# Mutations in a minibinder against a phasin family protein

The target is a phasin family protein from a Gammaproteobacteria bacterium.

Target sequence: MNTMERQAALGREWFELNTGTLRRLAELQTEGVQKVFETNRTFAEKLPEVKDITSFMELQREYGEAMWNGFTEGMKANGEVLKEAVESAGELLRGAFATEEPKAPETTKKSAKPAAAKAAA

Starting binder sequence: PDKAFVIYYAAFELNRAINKLINFFIKITDDDDDDDDDDDDDDEEKFEILKKIIQALMEAFLRETEKVLEDLRKEE

Computed backbone of the complex, before any changes:
């Protein structure tokens, strides 16, 4: 694979990572709003059946708990998507640098110490 | 902005408002007992009014949430 094909492949992978991540986040956004709708609908359906204040407080408590559980699950899901995106971006960066490097035979052996050889004389 | 986050924030605020309304109901029924005979019918009427107020709030929130859902699904 030549340099041009390699650069095109990396660009495509980066584009696919970004668009895929955004799509997953948009899907989670829709799912989160739908969860709130369903939880509120459940509350509204149950409310007419409530006959006393104790049952009302219990229903309100169930609503709050369901809302918190949905919120935390949504936050966790968003966090997992972002974590995977960061990890994938890191893999792409490592691959891009490794691909770029092979050409410098500069003997990074670095030479950094060529002077040491002269001391032998 | 994440619309799910905004909607959850609004839902949490609605839950707090509902809690405040319930506590207000408890307070006014306790104060009435200090002044009046044992009149449970008046408290029952107040309870039904409380339910109607909260029902209206929930239905308004459902309408707003449904609009947000429709907008999001069009973007998909």

All structures, and all judgments of whether a mutation strengthens, weakens or preserves binding, are computed rather than measured.

## D2K, I26V and M58S

For D2K, I26V and M58S, the model expects binding to fall. In the binder's second helix, M58 lies against target N40, F43 and Y63, whereas serine reaches only F43. That loss may outweigh the new backbone hydrogen bond between binder K2 and target Q29. The starting design remains the baseline, the best design so far and the parent of the next mutant.

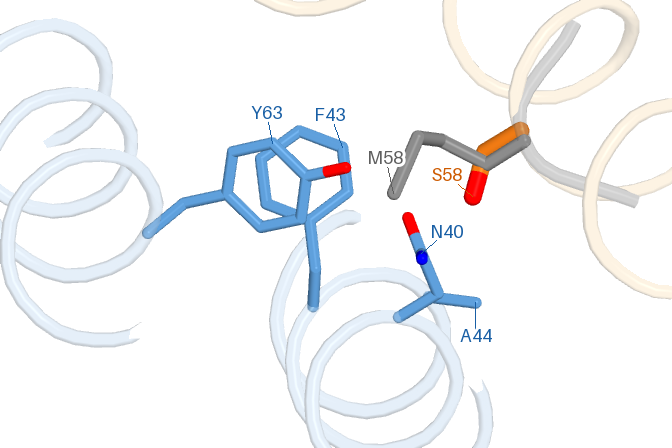
M58S beside target N40, F43 and Y63, with the old side chain gray, the new one orange and target residues blue. In every panel, a dashed line is a polar contact in that particular model; the text counts only contacts that most of the models share.

## D2T and Y8V

Swapping in D2T and Y8V is predicted to leave an equally good binder. Y8, in the binder's first helix, touches target G32, V36 and M67 and hydrogen-bonds to the backbone of G70 and F71. Valine only grazes the target, suggesting that these contacts are dispensable. The baseline is unchanged.

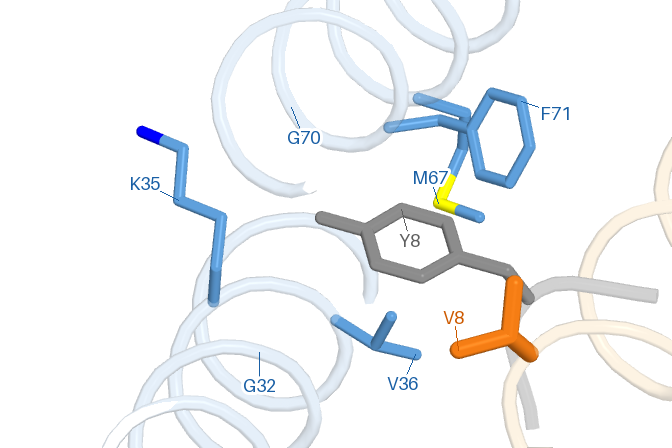
Y8V with target V36, M67, G70 and F71.

## K3R, F5P and L69K

The binder with K3R, F5P and L69K should, by prediction, bind far less avidly than the baseline. No reliable complex emerges. Proline may distort the first helix, while lysine puts a charge where binder L69 meets the hydrophobic target residues V33 and F37.

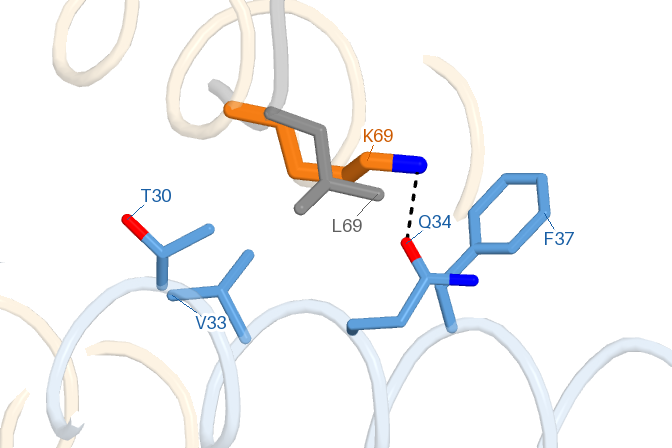
L69K near target V33, Q34 and F37.

## D2N and I22R

In predicted binding, the mutant with D2N and I22R outperforms the baseline. On the first helix, arginine exchanges isoleucine's contact with target I53 for M57, keeps F56 and hydrogen-bonds to Q60, as binder N19 now does too. Its long stem and polar tip plausibly suit this partly polar patch, while position 2 remains peripheral. Both mutations enter the baseline.

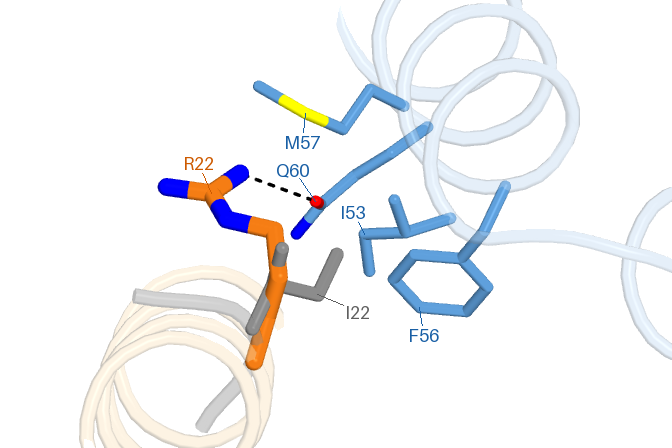
I22R among target I53, F56, M57 and Q60.

## Y8W and A11I

With Y8W and A11I, the modelled binder appears to bind less tightly. Tryptophan lacks tyrosine's hydrogen bonds to the target backbone, and isoleucine adds a contact with target V36. Nearby, binder F12 loses target M67 and W68, so the added bulk may unsettle the first helix.

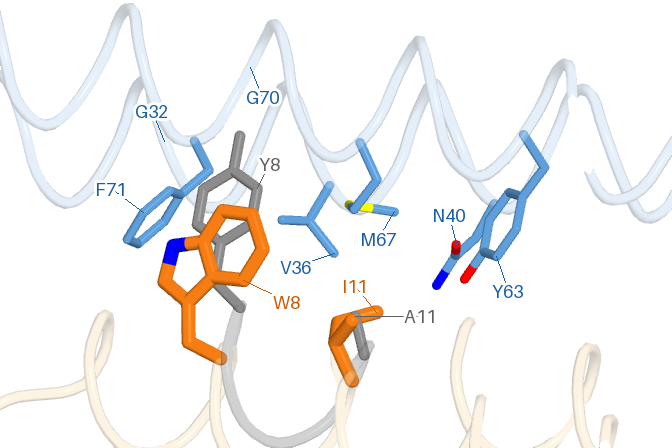
Y8W and A11I facing target V36, M67 and F71.

## I7A and I18R

The form carrying I7A and I18R is predicted to grip the target far less tightly. Alanine retains target V33 and V36. At binder position 18, arginine leaves target F56 for F43 and Y63, hydrogen-bonding to the latter. It may displace its neighbours, since binder R22 loses its bond to target Q60 and binder I54 loses target F43.

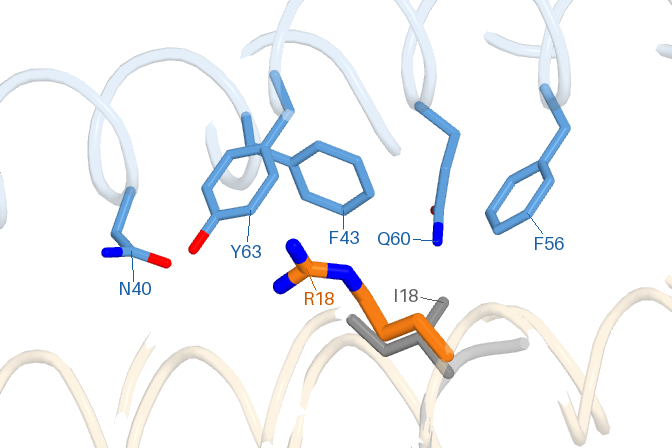
I18R with target F43, F56, Q60 and Y63.

## I18L, F47H and E76V

For I18L, F47H and E76V, the model expects binding to fall sharply. F47, on the binder's second helix, covers target V50, K51, D52, I53 and F56, but the smaller, more polar histidine makes no lasting contact. This is a likely cause, although valine also forfeits a hydrogen bond to target T30 and leucine shifts from target F56 to F43.

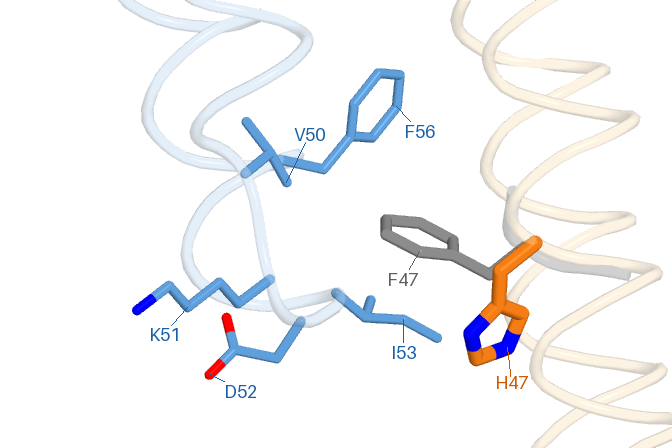
F47H beside target V50 to I53 and F56.

## P1S and T65V

Introducing P1S and T65V leaves predicted binding about the same, and neither is retained. The binder's first residue still only brushes target Q29. Valine, similar in shape to threonine, keeps the second helix's contact with target F37, so the hydroxyl seems unnecessary.

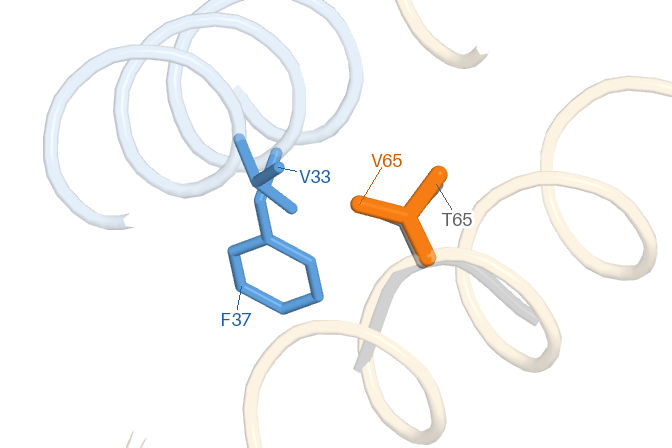
T65V with target V33 and F37.

## A4I, A11Q and F47R

The binder with A4I, A11Q and F47R is expected to bind far less avidly than the baseline. Isoleucine preserves alanine's contacts, and glutamine gains a hydrogen bond to target N40. Arginine, however, merely skims target K51, again suggesting that this loop favors a hydrophobic ring.

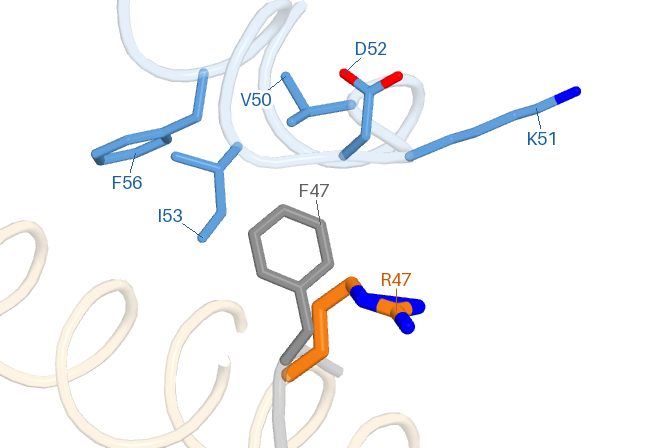
F47R near target K51, D52, I53 and F56.

## F61Y, L62P and E66R

In computed binding, the mutant with F61Y, L62P and E66R greatly underperforms the baseline, and its placement is uncertain. Binder L62 normally rests on target F37, N40 and R41. Proline, which lacks a backbone amide hydrogen, probably disrupts the second helix here, though its effect is not isolated.

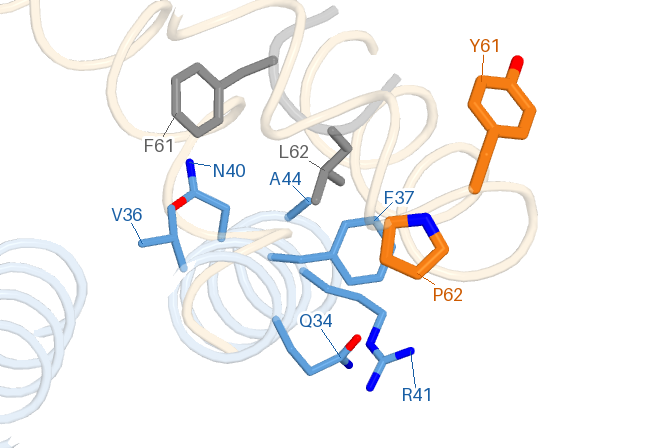
F61Y and L62P laid onto the baseline's pose, near target V36, F37, N40 and R41.

## F5Y and L62Y

With F5Y and L62Y, the binder appears in the model to bind much less tightly. Binder Y5 keeps target F71 and adds M75, while binder Y62 keeps target F37 and R41 but loses N40. These modest changes do not explain so large a decline.

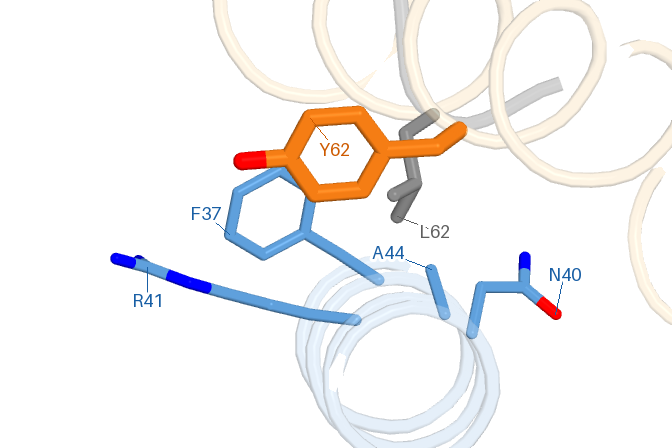
L62Y with target F37, N40 and R41.

## I7E, F12A and K51Y

The form with I7E, F12A and K51Y has a far weaker predicted grip. Without a dependable structure, several causes are plausible. Glutamate brings charge toward target V33 and V36, alanine removes the ring that meets target M67, W68 and F71, and tyrosine replaces a lysine that hydrogen-bonds to the target backbone at P48 and V50.

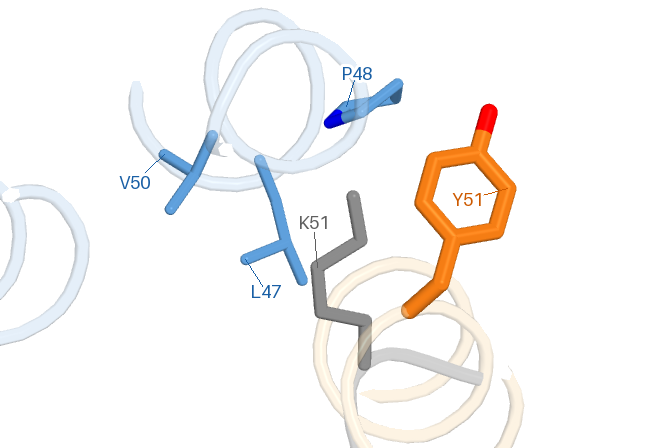
Binder K51Y superimposed on the baseline's pose, beside target L47, P48 and V50.

## N15L, F47Y and Q55M

For N15L, F47Y and Q55M, the model expects binding to decline. Leucine and methionine stay in contact but give up hydrogen bonds to target Q60 and the A44 backbone, respectively. Tyrosine bonds to the backbone of target D52 yet loses V50 and F56, perhaps a poor exchange for hydrophobic packing.

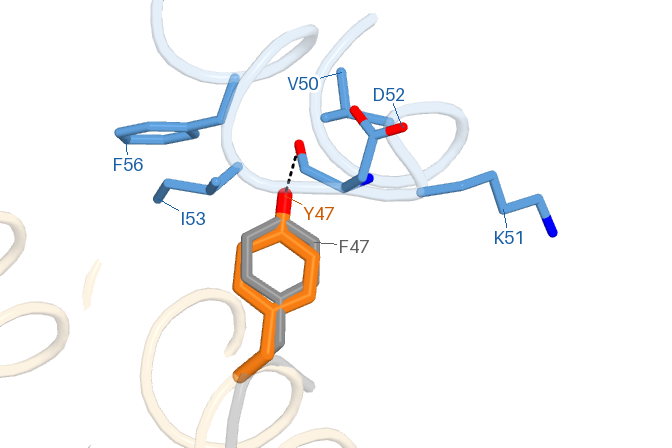
F47Y with target V50, D52 and F56.

## I54E and L62M

Swapping in I54E and L62M is predicted to leave a much weaker binder, with no trustworthy bound arrangement. In the baseline, binder I54 sits against target F43, L47 and F56. Burying a carboxylate there is probably costly, although methionine may contribute.

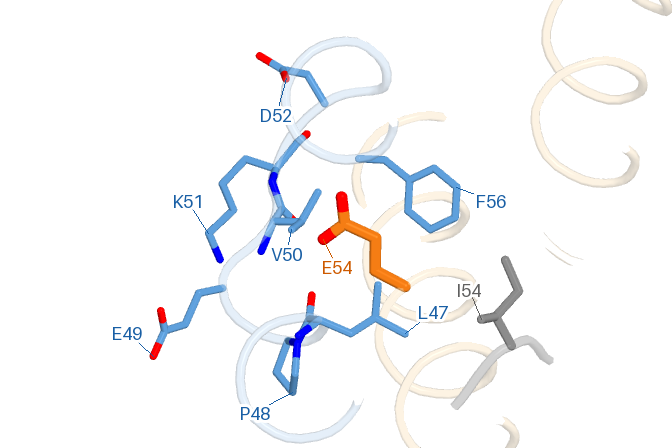
I54E laid onto the baseline's pose, near target L47 and F56.

## A11N, N15Y and E76Q

The binder with A11N, N15Y and E76Q should, according to the model, bind more avidly than the baseline. On the first helix, N11 hydrogen-bonds to target N40 and Y63, while binder Y15 trades a bond to target Q60 for packing across Q60, Y63, G64 and M67. Glycine's lack of a side chain may make room for the ring. Binder Q76 keeps the bond to target T30 and adds one to the A26 backbone. All three mutations join the baseline, their separate contributions unresolved.

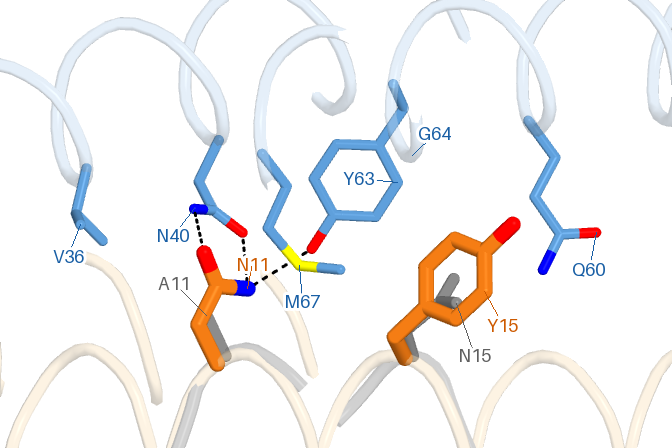
A11N and N15Y facing target N40, Q60, Y63, G64 and M67.

## L69I and R73A

Predicted binding of the mutant with L69I and R73A parallels the baseline, which stays in place. Isoleucine keeps target V33 and Q34 and adds F37. Alanine drops the hydrogen bond to target Q34, and binder Q76 loses its bonds too. Either these terminal bonds matter little or the added packing compensates.

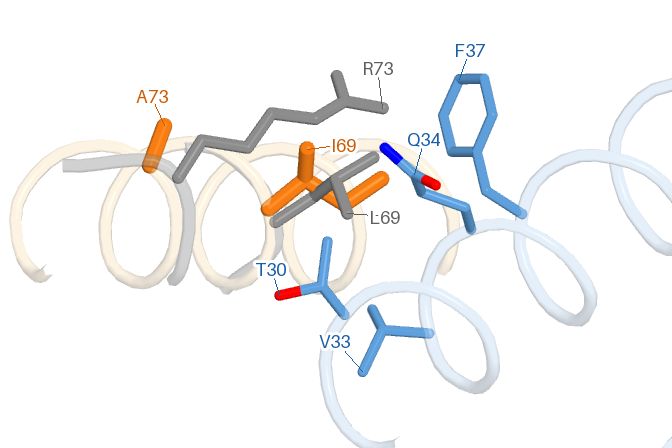
L69I and R73A with target T30, V33, Q34 and F37.

## D35S and T65L

With D35S and T65L, the modelled binder appears to bind just as tightly. Binder position 35 lies in a loop with no stable target contact. Leucine reaches target V36 as well as F37 without evident benefit, and neither mutation is kept.

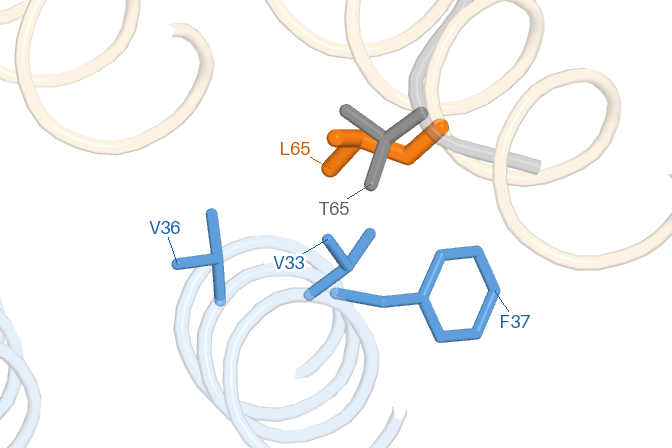
T65L beside target V33, V36 and F37.

## I54V and F61I

The form bearing I54V and F61I is computed to grip the target less tightly. Valine retains target L47 and F56 and adds F43. Isoleucine loses phenylalanine's contact with target V36 and scarcely reaches N40, making the missing ring the likelier explanation.

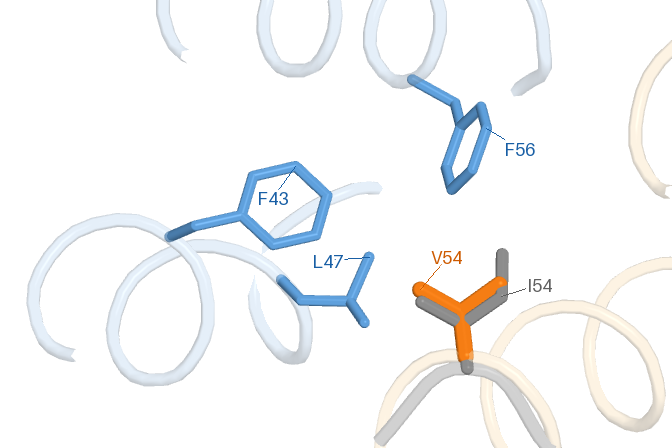
I54V among target F43, L47 and F56.

## Y8A, Q55L and V68T

For Y8A, Q55L and V68T, the model expects binding to hold. Alanine loses target V36 but keeps F71, again implying that binder position 8 needs no ring. Leucine replaces a hydrogen bond with packing against target A44, L47 and P48, and threonine still meets target V33. The baseline stands.

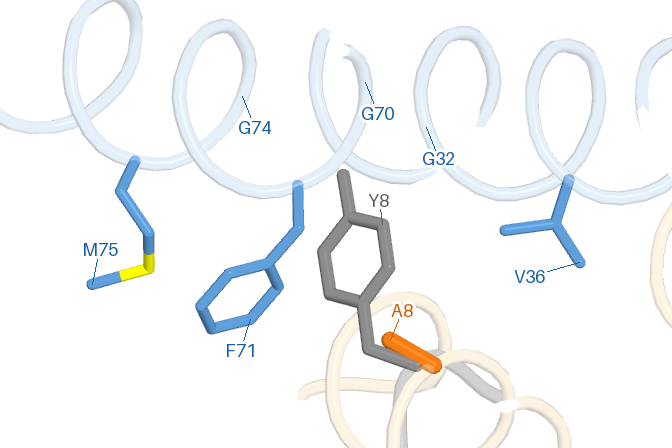
Y8A with target G32, V36 and F71.

## What the target wants from a binder

The best design overall carries D2N, A11N, N15Y, I22R and E76Q. It is predicted to bind better than the start, through a confidently modelled interface.

Final binder sequence: PNKAFVIYYANFELYRAINKLRNFFIKITDDDDDDDDDDDDDDEEKFEILKKIIQALMEAFLRETEKVLEDLRKEQ

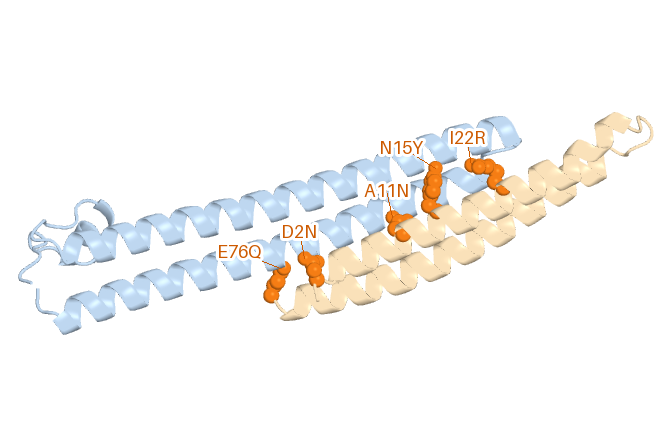
The final complex, with the target pale blue, the binder pale orange and side chains that differ from the start as orange spheres.

The predictions favor two intact helices presenting a largely hydrophobic face. On the binder's second helix, they favor phenylalanine at 47 for the target loop around V50, a nonpolar branched residue at 54 for target L47 and F56, and M58, F61 and L62 for the target surface from V36 to F43. On the first helix, they favor retaining I7 against target V33 and V36, and binder F12 against target M67, W68 and F71. Because mutations come in groups, these assignments are inferences.

Polar groups appear useful where they find partners or accompany good packing. The favored set on the binder is asparagine at 11 for target N40 and Y63, tyrosine at 15 over target G64, and arginine at 22 for target Q60. Binder position 8 tolerates smaller residues, 65 accepts valine or leucine, and 73 can do without arginine.

The predictions disfavor mutants that put proline in a helix, add charge at binder positions 7, 18, 47, 54 or 69, shrink the side chains at 12, 58 or 61, or replace F47 or L62. An added hydrogen bond does not by itself ensure better predicted binding, particularly when hydrophobic packing is lost alongside it.